Substitutions in a minibinder against the molybdopterin synthase catalytic subunit

The target is the molybdopterin synthase catalytic subunit from Acinetobacter.

Target sequence: MTFSRIQDTPLRVESFAPIQQFPQCGGIGVFIGTVRNHHDGQAVQALKYTAYAPVAEKMIRQIEQDIQQKHQVHYVRVIHRVGYLDIGEKAILAIAYAEHRREAFAACEEAVERVKHEVPVWKEEFYLDGTSQFVSGCCIRHDHATV

Starting binder sequence: EIEKELREKLKNKRGKLYILDEDGTKTPVTTEDLFSNAEILDYTDFDGNIYIKALLKTDGKKYPALFVFEKDDR

Predicted structure:
């Protein structure tokens, strides 16, 4: 069953689980990135994500493939939501199936990091004072990352 | 800082730069157009090209724009 990695509807973990079984896998890693109510001391009202889906889809597929090879995991998928998101909505989801939990979590972490840094997704933050600003998904490496 | 990194990355490369629209249309531009008219947010190497996530500044507003630098060599 195929699915898009860029979606304009609410993300549900069960929609991206593998169709085939992996009886050799004892670990399933899941990461869910949600919209926070603040950024750098400002109160956030909502976010808007924009992506060029054909390019983003190709890049995400390659990231998934690279991570499956690098971490020797059986299944990795990353999905990014686009459109307007309210506080608490899921912006990004990663799921990985591996023999053990360490590899599953490592794959999820790297998949999300690579998508946030490499895939052309624009993030616009809307603040309570009625202003908005496009922000980078990548922070200075010794600082916190944003969704 | 990211603009400085990108300028250095591009100065020794031969290729073509264009804006890529959502329908796949490629509009050729120069590197001078990129650095004069766009705020660069990030860039990445993918499949032999450099994809540049940017904002075009028009009429006091900013718009998402994807620039692609296609390298001549393979």
């Amino acid at each position: 069953m195929t699915f898009s990695r860029i979606q304009d509807t609410p993300l549900r973990v069960e929609s991206f689980a593998p169709i085939q079984q992996f009886p050799q896998c004892g670990g399933i890693g899941v990461f869910i990135g949600t919209v926070r109510n603040h950024h750098d001391g400002q109160a956030v009202q909502a976010l808007k994500y924009t992506a060029y889906a054909p390019v983003a889809e190709k890049m995400i597929r390659q990231i998934e493939q690279d991570i499956q090879q690098k971490h020797q995991v059986h299944y990795v998928r990353v999905i990014h939501r686009v459109g307007y998101l309210d506080i608490g909505e899921k912006a990004i989801l990663a799921i990985a199936y591996a023999e053990h939990r360490r590899e599953a979590f490592a794959a999820c972490e790297e998949a999300v990091e690579r998508v946030k840094h490499e895939v052309p997704v624009w993030k616009e933050e809307f603040y309570l004072d009625g202003t908005s600003q496009f922000v980078s998904g990548c922070c200075i490496r010794h600082d916190h990352a944003t969704v | 800082e990211i603009e400085k990194e990108l300028r250095e990355k591009l100065k020794n490369k031969r290729g073509k730069l264009y804006i890529l629209d959502e329908d796949g249309t490629k509009t050729p531009v120069t590197t001078e157009d990129l650095f004069s008219n766009a705020e660069i947010l990030d860039y990445t190497d993918f499949d032999g090209n450099i994809y540049i996530k940017a904002l075009l500044k028009t009429d006091g507003k900013k718009y998402p724009a994807l620039f692609v630098f296609e390298k001549d060599d393979r």

All structures and effects on binding described here are computed predictions, not laboratory measurements.

1. K53I+L66I is predicted to be strongly deleterious. In the starting binder, Lys53 lies against target Pro120 and Trp122 and hydrogen-bonds to the backbone of Val121, while binder Leu66 meets target Tyr52, Val55, Pro120 and Trp122. The variant cannot be placed reliably on the target. Isoleucine has no side-chain hydrogen-bond donor and branches close to the backbone, so either substitution could disturb this shared patch.

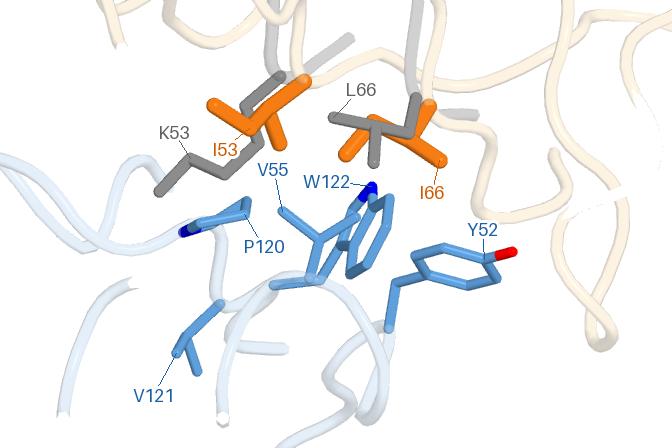
K53I+L66I near target Tyr52, Val55, Pro120, Val121 and Trp122, with old side chains in gray, new ones in orange and target residues in blue. Dashes in these pictures mark polar contacts in a single prediction; the text goes by what most predictions agree on, which may be fewer bonds.

2. L20I+L41N+K62M ranks worse than the starting design. Binder Ile20 gains a backbone hydrogen bond to target Tyr52, while binder Asn41 and Met62 remain marginal, like the residues they replace. Binder Asp42 adds a salt bridge to target Arg141, and binder Leu55 reaches target Trp122. However, binder Glu22 and Leu66 lose their packing with target Tyr52 and Trp122, respectively, which may outweigh the additions.

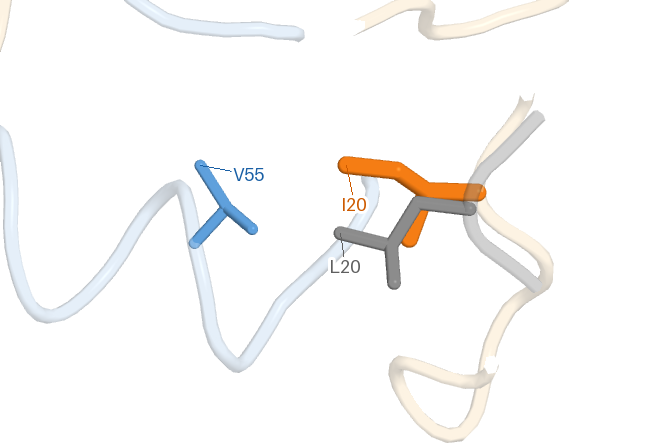
L20I beside target Val55.

3. P64I+A65F gives a large predicted loss. Binder Pro64, in the fifth strand, normally rests against the rings of target Trp122 and Phe134, and binder Ala65 only grazes the target. No dependable binding arrangement emerges for the variant. Removing the compact proline or adding a bulky ring beside it may distort the strand, but the two effects cannot be separated.

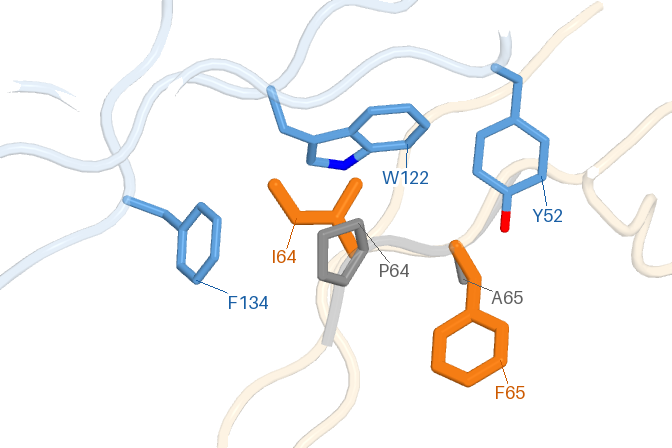
P64I+A65F, overlaid on the earlier design's pose, with target Tyr52, Trp122 and Phe134.

4. E22L+F46A+K53M ranks far worse, and its position on the target is uncertain. In the current lead, Glu22 contacts target Tyr52, and the binder's Phe46 covers the helical target residues Lys58, Met59 and Gln62. Alanine removes that ring, and methionine keeps much of the reach of binder Lys53 without its amino group. Either is a plausible cost.

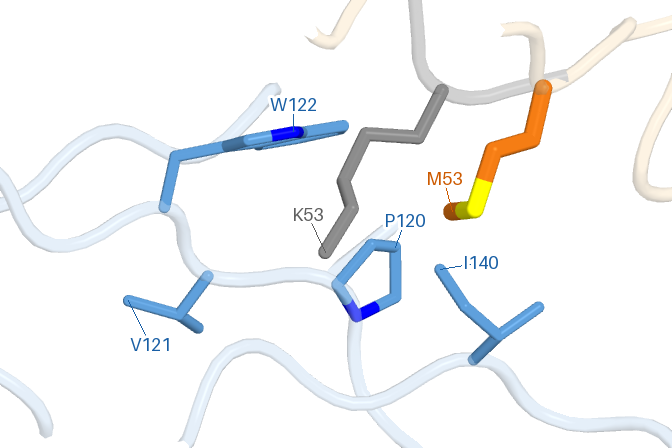
K53M with target Pro120, Val121, Trp122 and Ile140.

5. D42I+K53Y is predicted to weaken binding substantially. Binder Ile42 is as peripheral as the aspartate was. Binder Tyr53 still lies against target Pro120 and Trp122 but lacks the hydrogen bond to the Val121 backbone. Binder Glu22 also loses target Tyr52, and binder Leu66 loses target Pro120, suggesting that the ring at 53 may be accommodated at the expense of other packing.

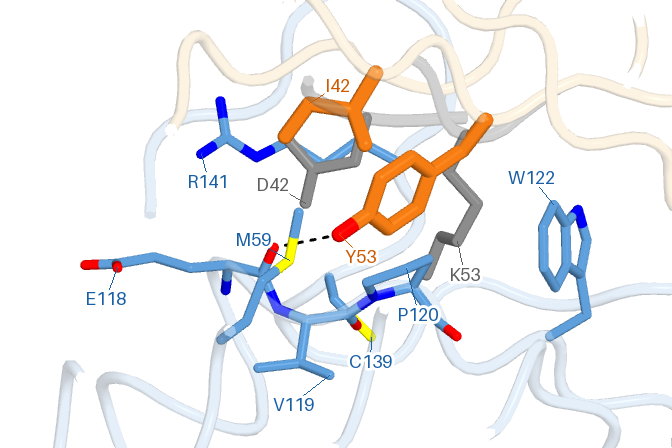
K53Y+D42I among target residues including Pro120, Trp122, Cys139 and Arg141.

6. For K53F+L55M, the predicted loss is large. Both substitutions fall in the binder's fourth strand, where Lys53 bonds to the target backbone and Leu55 meets target Phe134. The variant has no trustworthy placement, so its contacts cannot be read. Methionine is a fairly mild replacement for leucine, which makes the rigid, nonpolar ring at 53 the likelier cause, though this is not isolated.

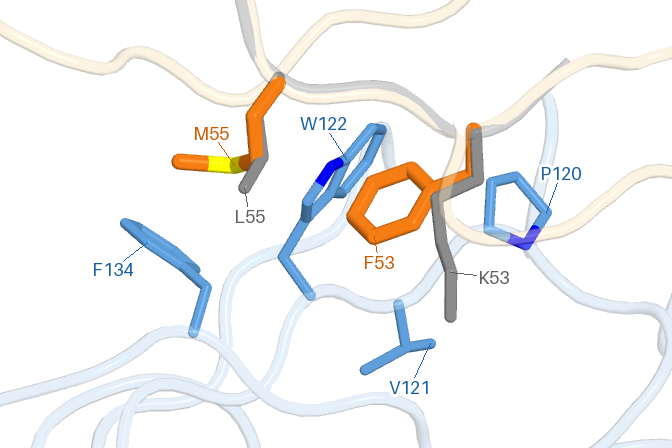
K53F+L55M, superposed on the earlier design's pose, with target Pro120, Val121, Trp122 and Phe134.

7. D21H+D42E+K53E is predicted to be neutral, and the starting design remains the current lead. Binder His21, like the aspartate, only brushes target Tyr52. Binder Glu53 keeps the packing with target Pro120 and Trp122 but gives up the bond to Val121, while the longer Glu42 of the binder forms a salt bridge with target Arg141. The new bridge may offset the missing bond. At least in this combination, binder position 53 does not require a positive charge.

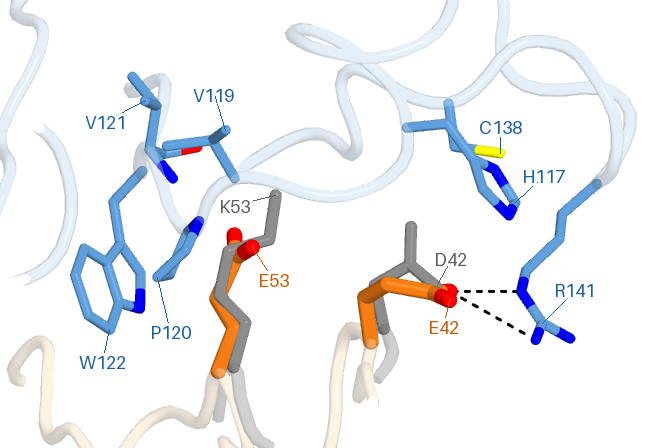
K53E+D42E with target His117, Pro120, Val121, Trp122 and Arg141.

8. D21E+K62L is predicted to be beneficial, and both substitutions are carried forward in the current lead. Binder Lys62 had little contact with target Phe134, whereas leucine settles against both Phe134 and Ile140, a sensible match for two nonpolar side chains. Binder Glu21 turns a glancing contact with target Tyr52 into a backbone hydrogen bond. Binder Lys53 adds a bond to the backbone of target Lys116, although binder Glu22 loses its packing with target Tyr52. The gain belongs to the pair.

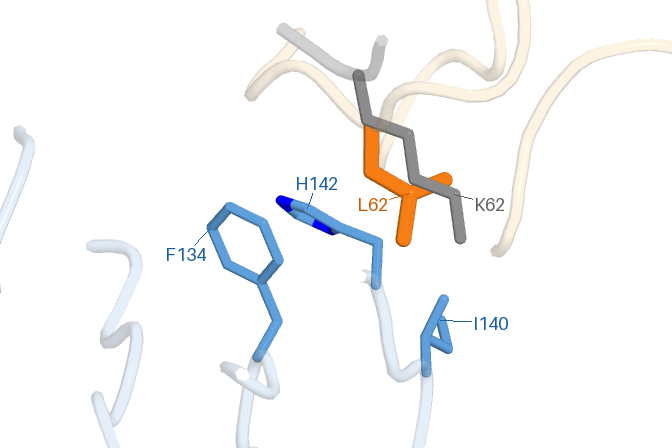
K62L with target Phe134, Ile140 and His142.

9. E21K+F46H ranks far below the current lead. Binder Lys21 lacks the backbone hydrogen bond to target Tyr52. Binder His46, smaller and more polar than phenylalanine, keeps target Met59 and Gln62 but loses Lys58. The binder also shifts on the target, restoring packing between its Glu22 and target Tyr52 but breaking the bond from its Lys53 to target Lys116. Poorer coverage of the target helix may contribute to that movement.

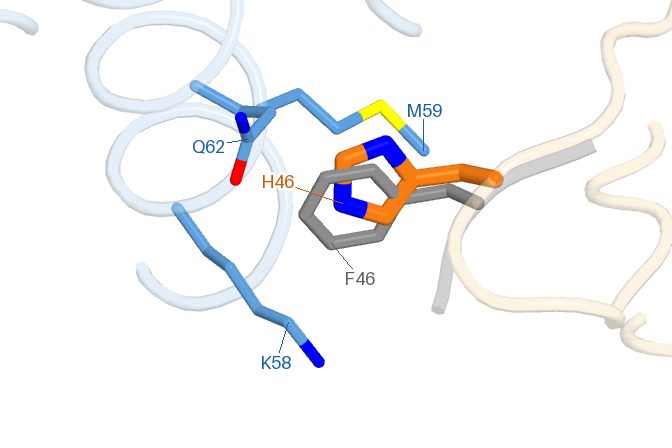
F46H against target Lys58, Met59 and Gln62.

10. E21Y+L66Y is predicted to be highly deleterious, with no reliable binding mode. Both substituted binder residues adjoin target Tyr52: Glu21 through a backbone hydrogen bond, and Leu66 through packing that also involves target Val55, Pro120 and Trp122. A site that fits leucine may be too confined for tyrosine, though the second new ring could also interfere.

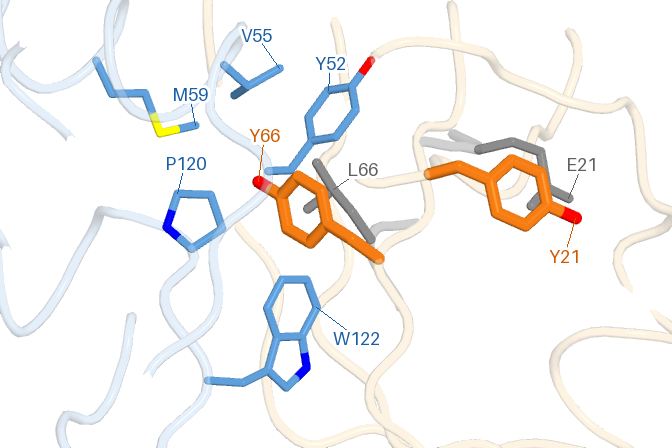
L66Y+E21Y with target Tyr52, Val55, Met59, Pro120 and Trp122.

11. A large predicted loss follows F46I+K53I, and again the binder's placement is unresolved. The variant removes the aromatic ring facing target Lys58, Met59 and Gln62, along with the lysine that bonds to the backbone of target Lys116 and Val121. Both replacements are hydrophobic, so hydrophobicity alone appears insufficient to preserve this pair of sites.

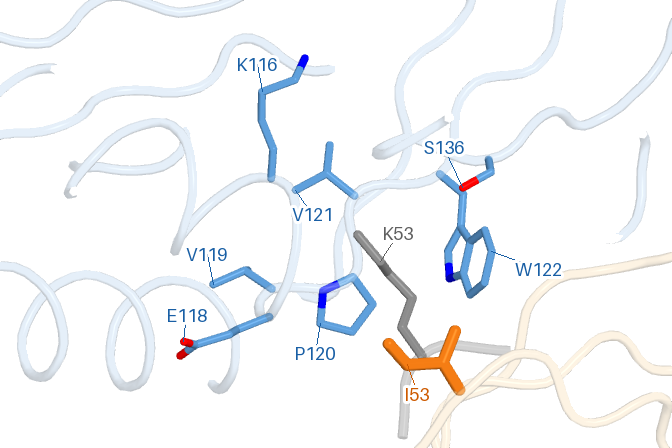
K53I with target residues including Lys116, Pro120, Val121 and Trp122.

12. D42V+F46W ranks much worse. Locally, little changes: binder Val42 contacts target His117 as Asp42 does in the current lead, and binder Trp46 still covers target Lys58, Met59 and Gln62. Elsewhere, binder Glu21 loses its backbone bond to target Tyr52, and binder Thr44 and Lys53 lose their packing with target Glu118 and Pro120, respectively. The larger indole may prevent the rest of the binder from seating closely.

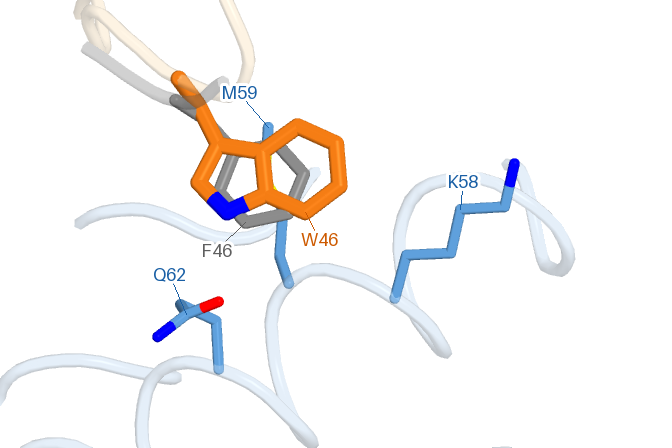
F46W against target Lys58, Met59 and Gln62.

13. K53E+A54L+L62I is predicted to weaken binding sharply. Binder Glu53 retains its packing but cannot donate the lysine's hydrogen bonds to target Lys116 and Val121. Binder Leu54 preserves the backbone bond that alanine makes to target Trp122, and binder Ile62 keeps target Phe134 but loses Ile140. The bond from binder Glu21 to target Tyr52 also disappears. New contacts with target Arg141, including a salt bridge from binder Asp42 and a backbone bond from binder Tyr43, do not appear to compensate.

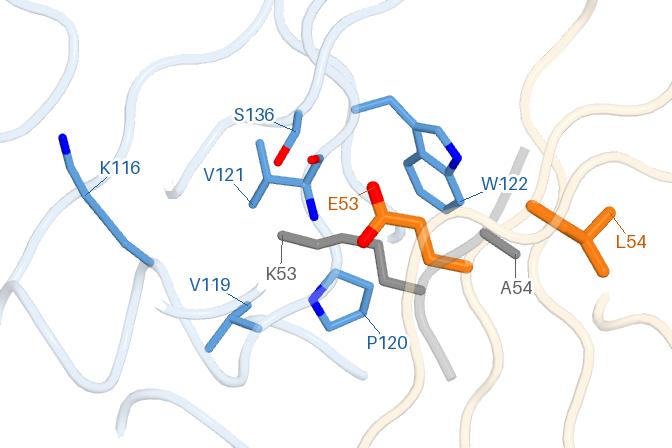
K53E+A54L with target residues including Lys116, Pro120, Val121 and Trp122.

14. L41S+L55R+L66Q brings a steep predicted loss and no credible placement. Binder Leu41 is peripheral, but binder Leu55 meets target Phe134, and binder Leu66 occupies the patch around target Tyr52 and Trp122. Charged or polar groups at the latter two positions would have to shed water against largely nonpolar surfaces, which probably contributes to the result.

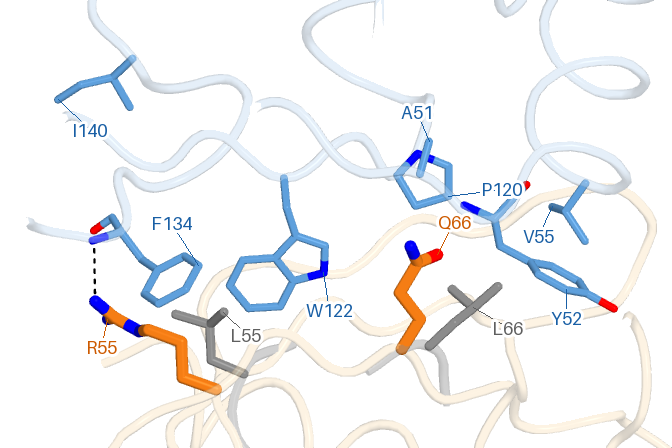
L66Q+L55R with target residues including Tyr52, Val55, Pro120, Trp122 and Phe134.

15. L20A+E21K+E39D ranks worse than the current lead. Binder Ala20 still contacts target Tyr52, as the leucine does, and binder Lys21 keeps the backbone bond to it this time, so that bond does not strictly depend on glutamate. The shorter Asp39 of the binder no longer holds the contact that Glu39 makes with target Ile140, and binder Leu66 loses target Pro120. Thinner packing is a plausible explanation.

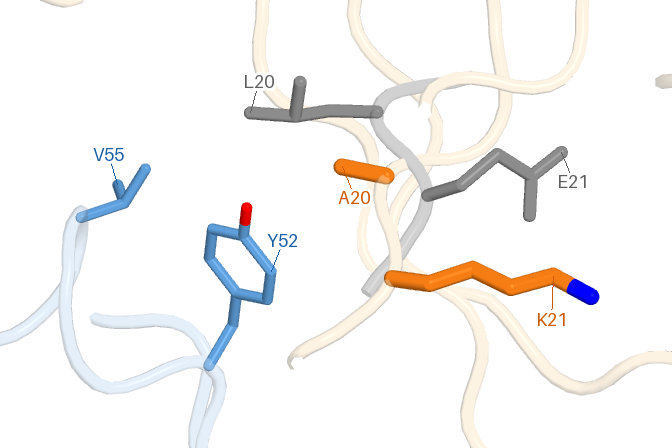
L20A+E21K beside target Tyr52 and Val55.

16. E22Q+L66A is predicted to be deleterious. Binder Gln22 only skims target Tyr52, as the glutamate does in the current lead. Binder Ala66 keeps target Tyr52 and Trp122 but falls short of Val55 and Pro120, and binder Lys53 loses its bond to target Lys116. The contacts point mainly to an underfilled site at 66.

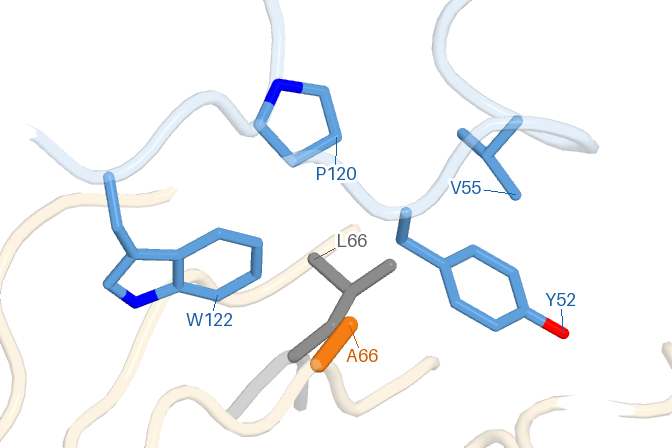
L66A with target Tyr52, Val55, Pro120 and Trp122.

17. T44S+F46Y gives a predicted loss. Binder Ser44 keeps the threonine's contact with target Glu118 and adds a hydrogen bond to its backbone, while binder Tyr46 covers the same helical residues as phenylalanine. The visible cost is distant, where binder Leu62 loses target Phe134. The local contacts do not explain the outcome.

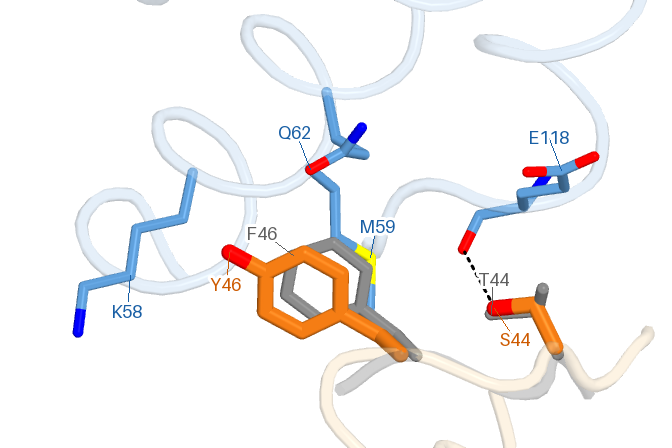
F46Y+T44S with target Lys58, Met59, Gln62 and Glu118.

18. E22W+D42S+T44A is predicted to strengthen binding, and all three substitutions join the current lead. In the binder's loop, Glu22 hardly reaches target Tyr52, whereas tryptophan spreads across target Thr50, Ala51, Tyr52 and Trp122. A broad aromatic face suits this mix of small and aromatic residues. Binder Ser42 keeps the contact with target His117 and adds a hydrogen bond to its backbone, and removing the aspartate may also ease repulsion near target Glu118. Binder Ala44 maintains the packing with target Glu118. The tryptophan makes the most visible difference, but no variant isolates it.

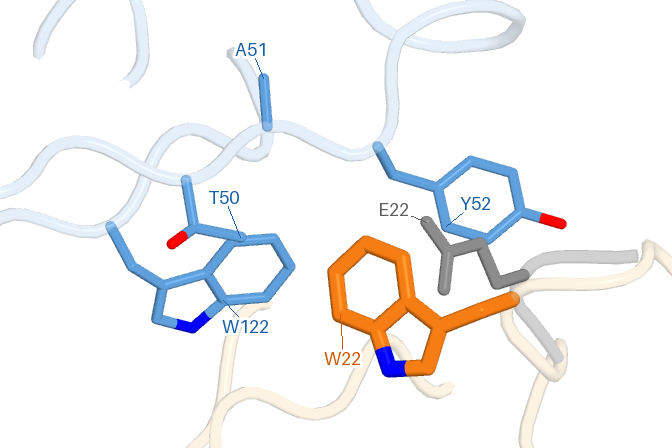
E22W against target Thr50, Ala51, Tyr52 and Trp122.

19. E21Q+L55Y+L62D ranks worse than the current lead. Binder Gln21 retains the backbone bond to target Tyr52, and binder Tyr55 extends the leucine's contact with target Phe134 to Trp122. Binder Asp62 still touches target Phe134, but it puts a carboxylate where leucine offered a nonpolar surface. That mismatch may explain the loss, which the pattern of contacts alone does not.

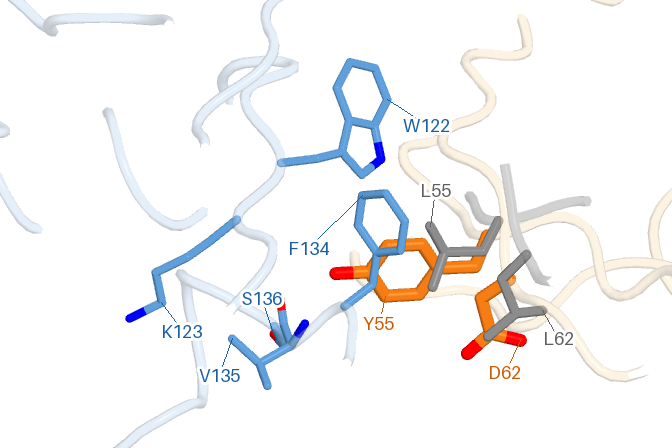
L55Y+L62D with target Trp122, Lys123, Phe134, Val135 and Ser136.

The best design overall is variant 18, which differs from the start by D21E+E22W+D42S+T44A+K62L. It ranks far better than the starting design, and its interface is predicted with confidence.

Final binder sequence: EIEKELREKLKNKRGKLYILEWDGTKTPVTTEDLFSNAEILSYADFDGNIYIKALLKTDGKLYPALFVFEKDDR

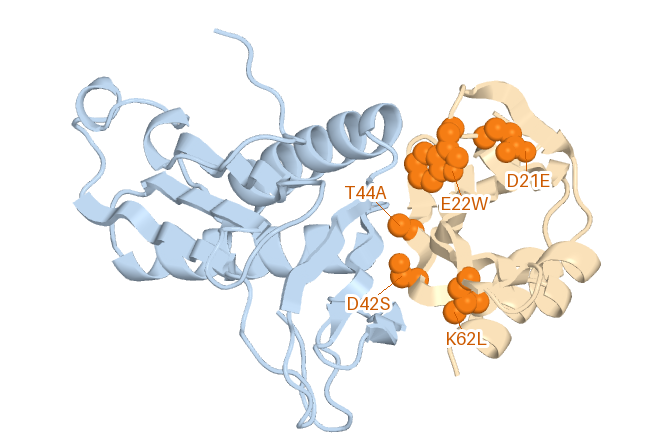
The final complex, with the target in pale blue, the binder in pale orange and the side chains that differ from the start as orange spheres.

The predictions favor a binder that covers target Tyr52, Pro120, Trp122 and Phe134 with well-fitted, largely nonpolar side chains. On the binder, this means leucine at 66 for the central patch, a broad aromatic at 22, and Leu20 beside target Tyr52. Binder Leu55, Leu62 and Pro64 cover target Phe134. Against the target helix, binder Phe46 and Tyr51 share Met59, and every variant replacing Phe46 ranks worse, even with another aromatic.

The favored polar contacts mostly involve backbone atoms. In the final design, binder Lys53 bonds to the backbone of target Lys116, Val119 and Val121 while lying against Pro120 and Trp122, a job suited to a long, flexible donor. Binder Glu21 and Ala54 make backbone bonds to target Tyr52 and Trp122, respectively. Small residues suit binder positions 42 and 44, with serine bonding to the backbone of target His117 and alanine meeting target Glu118.

The predictions argue against hydrophobic or aromatic replacements for binder Lys53, changes in size, shape or polarity at binder Leu66, and charged groups facing target Phe134. A salt bridge to target Arg141 never accompanies a predicted gain. Because every variant combines substitutions, these preferences are inferences from recurring patterns rather than effects established for single residues.